The target is the pentatricopeptide repeat-containing protein At5g48910-like from Syzygium oleosum.

Target sequence: MALAENDDDTTKLEALALFREMVRGGHVEPNGFTFPPVLKACARLGMVKEGRQVHGMVAKCGLDGDEFVLSNLVRMYVLCGVMEDAYVLFDERIVRSGGVGKKMNLRRQEGDVVLWNVMVDGYVRMGDLRAARELFNKMPQRSVVSWNG

Starting antibody Fv, its residues marked VH or VL and numbered sequentially along each chain: VH: EVQLQESGPSLVKPSQTLSLTCSVTGDSITFGYLSWIRKFPGNKLEYMGYINFRGRTSYHPSLKSRISITRDTSKNQYYLQLNSVTTEDTATYYCASISFPVWGAGTTVTVSS VL: DIVLTQSPATLSVTPGDSVSLSCRASQSVDASLHWYQQKSHESPRLLIKYVAGLVSGIPSRFSGSGSGTDFTLSINSVETEDFGMYFCQQRDARRSTFGGGTKLEIK

A model of the two together, with the target as the first chain:
């Protein structure tokens, strides 16, 4: 009856099994509900190599623009400590493709707020409080007005 | 739409410092990451390095002793300096976003006496 | 550093042919493998991101595949505007490398 360390090993093995089932035979079509559990497992266990492989599958399926999948990808990179990989995705979505100040549907706006918060929390977690503050101050939804859209 | 444009001298003498500017329009560089890439006459691309929105840099190890990437957010510009150039530094120089979907048009620099 | 070896260096084809361009990495590259086209006197243009993700606006005749160390860019029925240089890129967020390129030219 293993308690702490055996639970981590068991969870890691379950995450690997889920990942292997997704890729093994090609019999299961991955979708926007399939990737997030695997990405969450990779994030919790620090499995960045596996997380990057899942990222490739997300891109192949054309789901890298899906709000739920994207937020889990960014969170996976942040929790694995690879802030630059997380920033590339953030830059593609928010900073370079013009999410700031654009009128968007409510689901997109909610997803963007999540991404901003994940990035800020990531920089705080890494001890880069200056980056976190600068990014927080740029955040477009700091005012209540952004919620009316 | 974000646009990048390189500018600087087209001819530099050996042992001098190559200085290039990347001017950015369509967005502020305050939160930008920017990379410099060069293409040699044999069509080989070399990633030179980047600068993040905090001004921190990362350079290709082969260039680390000679390269400096900086920025000026008030001018919305990035800069490349490459010291002690030789004829082997003859190339077309590009600035590009960190995610690489946006590239400048490139500027060709010849190093010759 | 990860070395990306592209082959062949030059590929001569007739418009309408289907072709495959190879990119082999010196060590495993997960999803961070991308493909660019560069025509004469133009800047590189991103075609494929993350191995197989077709970039918006790129014709569907372009596709990417591969994993681990072996990656392929495929062009079904080459058109005259497709001639030029093709580069693969791996991107570790801390550094990046490019392959040596494949020149696609008319036979």
């Amino acid at each position: 009856m293993a308690l702490a360390e055996n639970d981590d090993d068991t969870t890691k093995l379950e995450a690997l099994a889920l990942f292997r089932e997704m890729v093994r035979g090609g019999h299961v079509e991955p979708n926007g509900f399939t990737f997030p559990p695997v990405l969450k497992a990779c994030a919790r266990l620090g499995m960045v190599k596996e997380g990057r492989q899942v990222h490739g599958m997300v891109a192949k399926c054309g789901l890298d623009g899906d709000e739920f999948v994207l937020s889990n990808l960014v969170r996976m990179y942040v929790l694995c400590g690879v802030m630059e990989d997380a920033y590339v995705l953030f830059d593609e979505r928010i900073v370079r493709s013009g999410g700031v100040g654009k009128k968007m549907n409510l689901r997109r706006q909610e997803g963007d707020v999540v991404l901003w918060n994940v990035m800020v929390d990531g920089y705080v977690r890494m001890g880069d409080l200056r980056a976190a503050r600068e990014l927080f101050n740029k955040m477009p939804q700091r005012s209540v007005v952004s919620w009316n859209g | 739409e974000v646009q990048l444009q390189e500018s600087g001298p087209s001819l530099v003498k050996p042992s001098q410092t190559l200085s290039l500017t990347c001017s950015v329009t369509g967005d502020s560089i305050t939160f930008g990451y920017l990379s410099w890439i060069r293409k040699f006459p044999g069509n080989k691309l070399e990633y030179m390095g980047y600068i993040n929105f905090r001004g921190r840099t990362s350079y290709h190890p082969s260039l680390k002793s000679r390269i400096s990437i900086t920025r000026d957010t008030s001018k919305n510009q990035y800069y490349l300096q490459l010291n002690s150039v030789t004829t082997e530094d003859t190339a077309t120089y590009y600035c590009a976003s960190i995610s690489f979907p946006v590239w400048g048009a490139g500027t060709t620099v010849t190093v010759s006496s | 550093d990860i070395v990306l070896t592209q082959s062949p260096a030059t590929l001569s084809v007739t418009p309408g042919d289907s072709v495959s361009l190879s990119c082999r990495a010196s060590q495993s590259v997960d999803a961070s493998l991308h493909w660019y086209q560069q025509k004469s006197h133009e800047s590189p243009r991103l075609l494929i991101k993350y191995v197989a993700g077709l970039v918006s606006g790129i014709p569907s005749r372009f596709s990417g595949s591969g994993s681990g160390t072996d990656f392929t860019l495929s062009i079904n029925s080459v058109e005259t505007e497709d001639f030029g240089m093709y580069f693969c890129q791996q991107r570790d967020a801390r550094r990046s490398t490019f392959g040596g390129g494949t020149k696609l030219e008319i036979k």

All structures and outcomes here are computed predictions, untested by experiment.

Claim: VH G32->D, in CDR-H1, makes a better binder than the starting design. Agree or disagree?

Result: Disagree; it is predicted to bind worse. The glycine only grazes target Y87 and R96, and the aspartate candidate cannot be placed reliably. There may be little room for a charged side chain here. The starting sequence remains the working design.

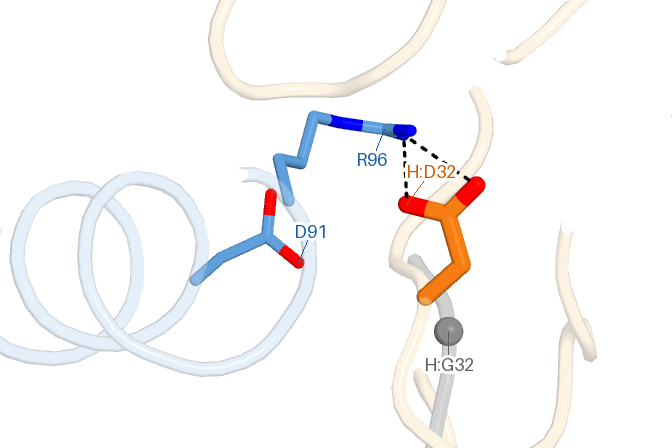
VH G32->D near target D91 and R96, with the old side chain gray, the new one orange and target residues blue. In every panel, a dashed line is a polar contact in that particular model; some don't hold up in repeat predictions, and the text doesn't count them.

Does binding rise after VL V51->A, in CDR-L2?

Result: Yes, predicted binding rises, and the change is kept. Neither residue holds a contact with the target, so local contacts do not explain the gain. Elsewhere, VH Y50 gains a hydrogen bond to target E84, which suggests an indirect effect.

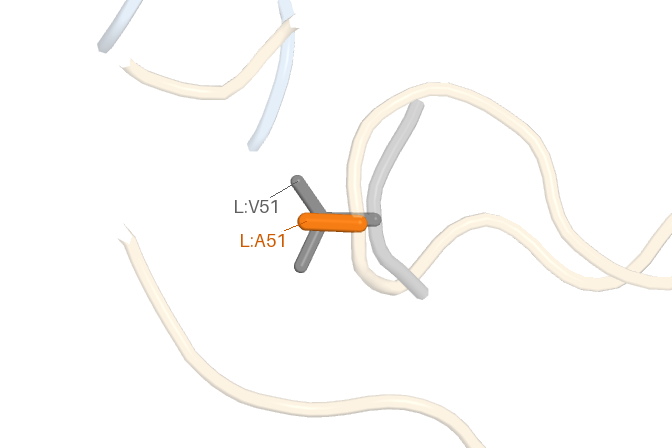
VL V51->A, with no target residue near enough to draw.

Assume VL D30->E is introduced in CDR-L1. Is binding predicted to drop?

Result: No, it is predicted to rise. Aspartate rests against target K49, while glutamate also reaches target R52 and Q53, forming a salt bridge with the arginine. The extra methylene probably brings the acid within reach of this basic patch. Although VH Y50 loses its hydrogen bond, the change joins the working design.

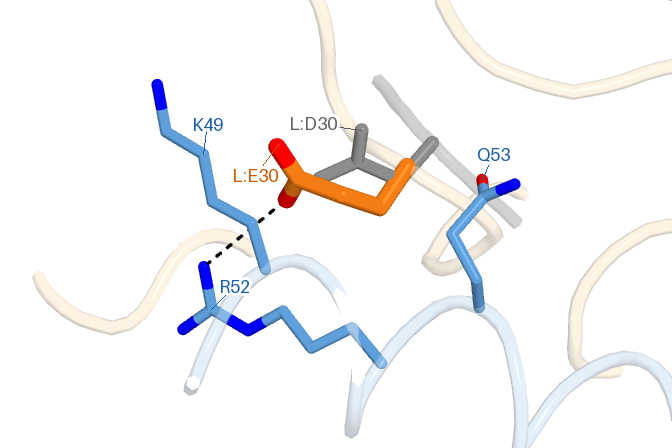
VL D30->E with target K49, R52 and Q53.

Claim: VH F53->L + VH I98->V, in CDR-H2 and CDR-H3, improves on the working design. Agree or disagree?

Result: Disagree; predicted binding is far worse. Beforehand, VH F53 nestles among target Y87, Y123, A131 and L135, and VH I98 meets target D91. The candidate has no dependable bound arrangement. Shrinking two hydrophobic side chains may loosen the fit, but neither can be blamed alone. Both changes are dropped.

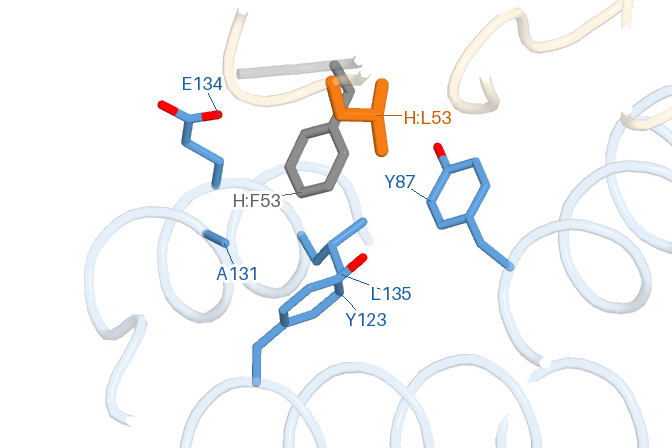
VH F53->L, overlaid on the earlier design's pose, with target Y87, Y123, A131, E134 and L135.

Does binding rise after VH R54->S, in CDR-H2?

Result: Yes, it rises in the prediction. Arginine forms a salt bridge with target D128; serine hydrogen-bonds to it instead and lies against target R130 and A131. Hydrogen bonds also appear from VH Y33, Y50 and N52 to target Y123, E84 and D128, respectively. A small neutral residue may settle more easily beside the positive target R130. Serine is carried forward.

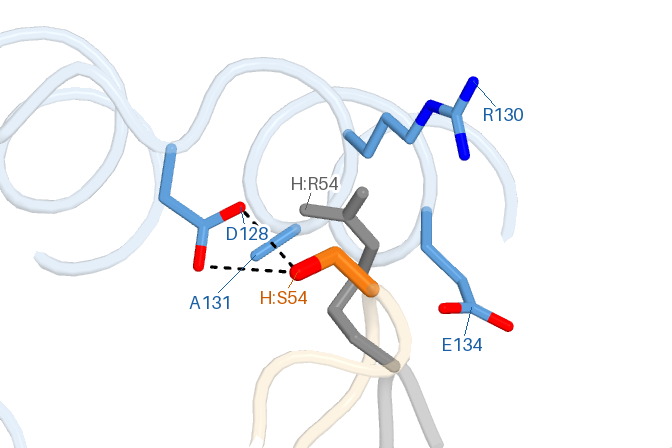
VH R54->S with target D128, R130, A131 and E134.

Suppose VH R56->I is made in the same loop. Is binding predicted to drop?

Result: No, it is predicted to stay level. Isoleucine still touches target D128 but gives up arginine's salt bridge to it, so that charge pair seems to add little. The working design keeps arginine.

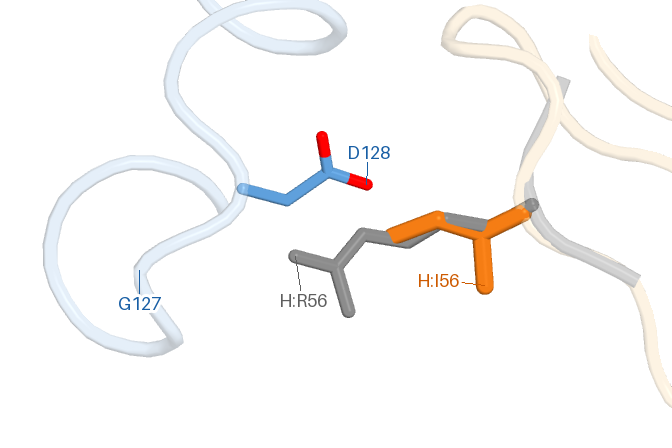
VH R56->I with target G127 and D128.

Claim: VL A52->S, in CDR-L2, gives a better binder. Agree or disagree?

Result: Disagree; predicted binding is about equal. Both residues touch target K60, and serine adds a hydrogen bond to its backbone, while VH F31 picks up target F90, W116 and L135. The new bond may only repay the cost of taking the hydroxyl out of water. Alanine stays.

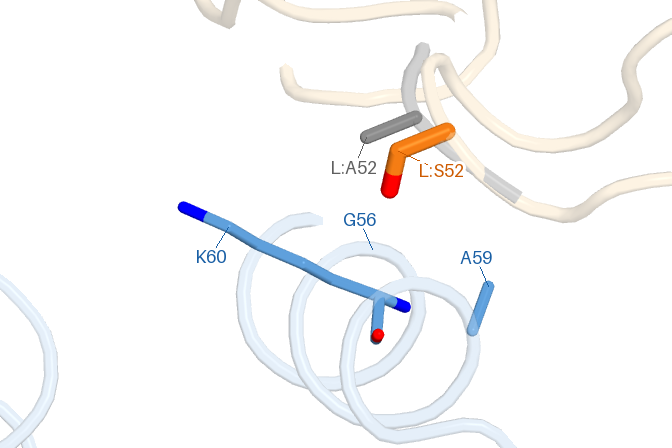
VL A52->S with target G56, A59 and K60.

Does binding rise after VL G53->L, also in CDR-L2?

Result: No, modelled binding falls. Glycine just brushes target A59, whereas leucine presses against target A59 and D64. Meanwhile, framework residue VL K49 loses its salt bridge to target D64, and VL A52 leaves target K60. The added bulk appears to displace useful neighbours, and glycine is retained.

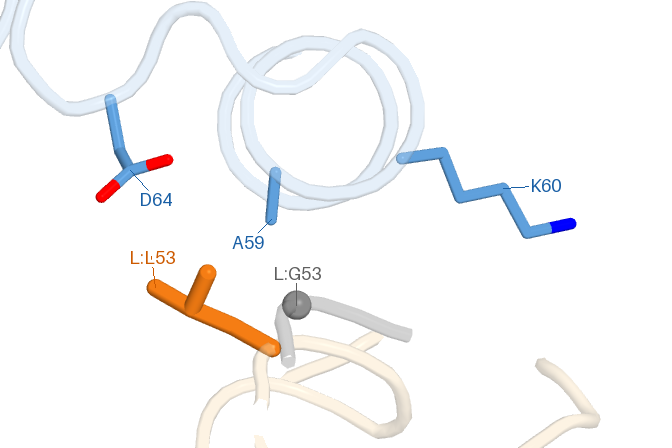
VL G53->L with target A59, K60 and D64.

Assume VH Y33->W + VH F100->E is introduced in CDR-H1 and CDR-H3. Is binding expected to drop?

Result: No, it is expected to hold steady. Tryptophan covers target E84 and Y87 but lacks tyrosine's hydrogen bond to target Y123. Glutamate meets target E92, where phenylalanine met target V88. VH F31 gains hydrophobic contacts, while VH N52 and S54 lose their bonds to target D128. Gains and losses may cancel, and neither change is kept.

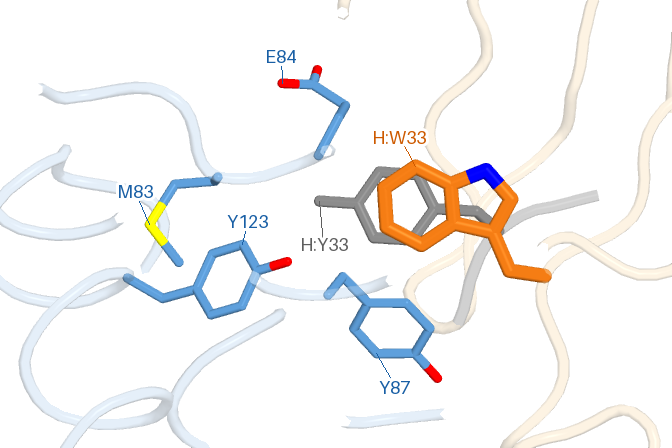
VH Y33->W with target M83, E84, Y87 and Y123.

Claim: VL A31->N, in CDR-L1, outperforms the working design. Agree or disagree?

Result: Disagree; it is computed to bind worse. Alanine skims target R52, Q53 and G56. Asparagine sits against that glycine, and VH I98 loses contact with target V88. The larger polar group may nudge the binder away from the helix, so alanine remains.

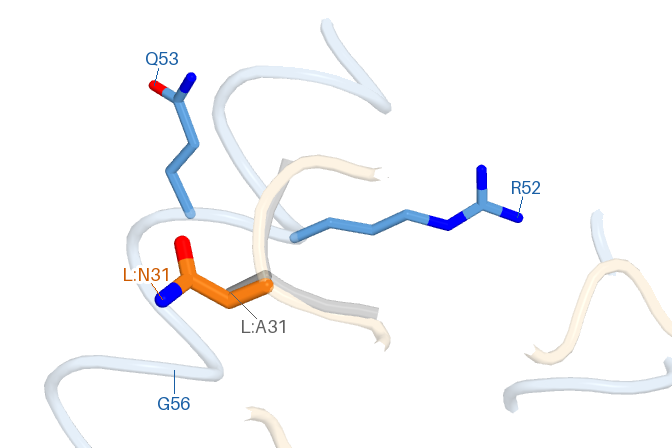
VL A31->N with target R52, Q53 and G56.

Does binding rise after VH F100->S, in CDR-H3?

Result: No, predicted binding stays flat. Phenylalanine leans on target V88, while serine scarcely reaches target E92. The aromatic ring therefore seems dispensable, but removing it brings no benefit and the working design is unchanged.

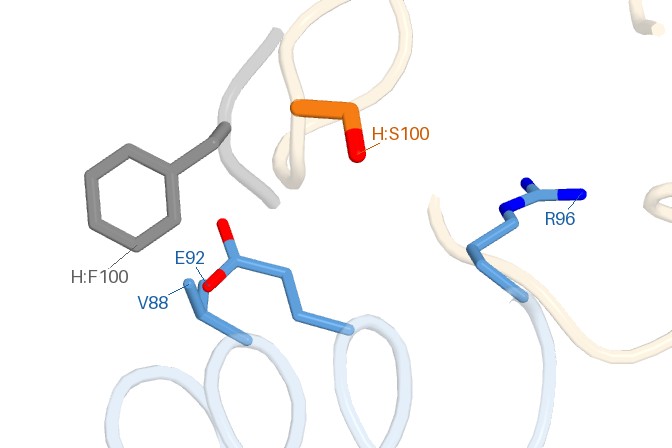
VH F100->S with target V88, E92 and R96.

Suppose VH S99->P + VL R94->L is made in CDR-H3 and CDR-L3. Is binding predicted to drop?

Result: Yes, it is predicted to drop. Proline stays against target V88 and D91 but cannot donate serine's hydrogen bond to the aspartate. Leucine loses arginine's faint contact with target E84, and VH I98 comes away from target E84, Y87 and V88. Proline may reshape the loop, though the two changes cannot be separated here. Both are discarded.

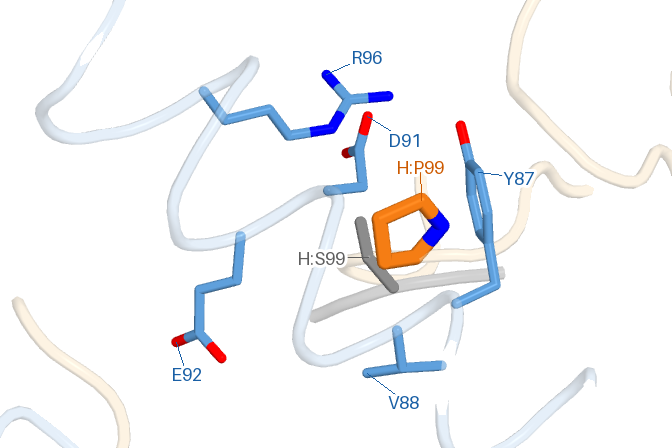
VH S99->P with target Y87, V88, D91, E92 and R96.

Claim: VH F31->N + VH F53->L, in CDR-H1 and CDR-H2, makes a stronger candidate. Agree or disagree?

Result: Disagree; modelled binding is about the same. VH position 31 swaps a glancing contact with target Y87 for one with target K138. Leucine loses target Y87 but keeps target Y123, A131, E134 and L135. Its tolerance here points to VH I98->V, or the pairing, in the earlier large drop, although the working design has since changed. Neither change is adopted.

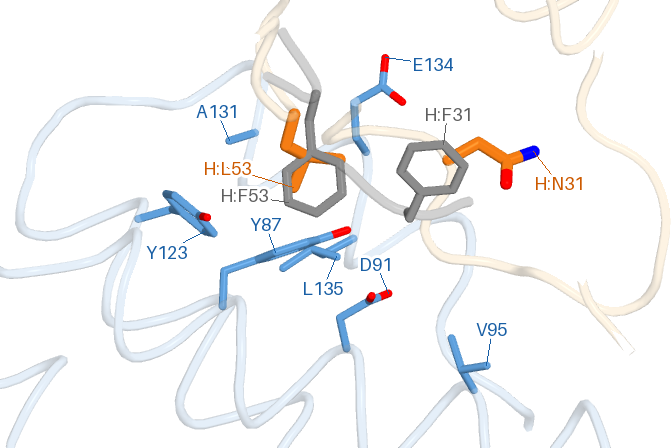
VH F31->N + VH F53->L with target residues including Y87, Y123, A131 and L135.

Does binding rise after VH F100->R + VL S32->T, in CDR-H3 and CDR-L1?

Result: Yes, predicted binding rises, and both are kept. Arginine exchanges phenylalanine's contact with target V88 for a salt bridge to target D91 and contact with target V95. Threonine lightly touches target R52, where serine had no lasting contact. Like charges also draw near: VL R91 to target R52, and VL D92 to target D85. The salt bridge plausibly helps, since candidates with serine or glutamate at VH position 100 stayed level, but neither change is tested alone.

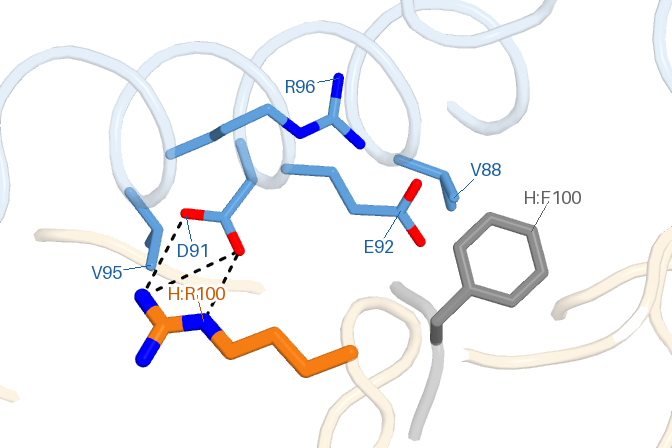
VH F100->R with target V88, D91, E92, V95 and R96.

The best design overall combines VL V51->A + VL D30->E + VH R54->S + VH F100->R + VL S32->T, and is predicted to bind far better than the start, with a confidently modelled interface.

Final sequence: VH: EVQLQESGPSLVKPSQTLSLTCSVTGDSITFGYLSWIRKFPGNKLEYMGYINFSGRTSYHPSLKSRISITRDTSKNQYYLQLNSVTTEDTATYYCASISRPVWGAGTTVTVSS VL: DIVLTQSPATLSVTPGDSVSLSCRASQSVEATLHWYQQKSHESPRLLIKYAAGLVSGIPSRFSGSGSGTDFTLSINSVETEDFGMYFCQQRDARRSTFGGGTKLEIK

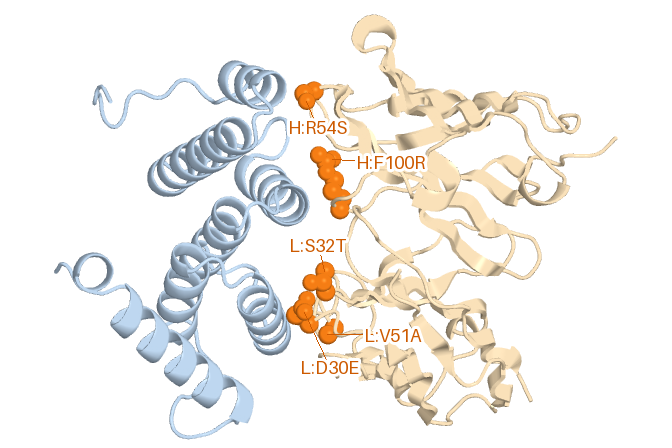
The final complex, with the target pale blue, the binder pale orange and side chains that differ from the start as orange spheres.

For this target, the predictions favor a hydrophobic centre with polar partners around it. VH F53 covers the patch around target Y87, Y123 and L135, and VH I98 meets target Y87 and V88. Hydrogen bonds run from VH Y33 and Y50 to target Y123 and E84, from VH N52 and a small polar VH S54 to target D128, and from VH S99 to target D91. They also favor a long acid at VL 30 facing target K49 and R52, alanine at VL 51, and arginine at VH 100 facing target D91, together with threonine at VL 32. They discourage enlarging the small residues at VH 32, VL 31 and VL 53, shrinking VH 53 and 98 together, and pairing proline at VH 99 with leucine at VL 94.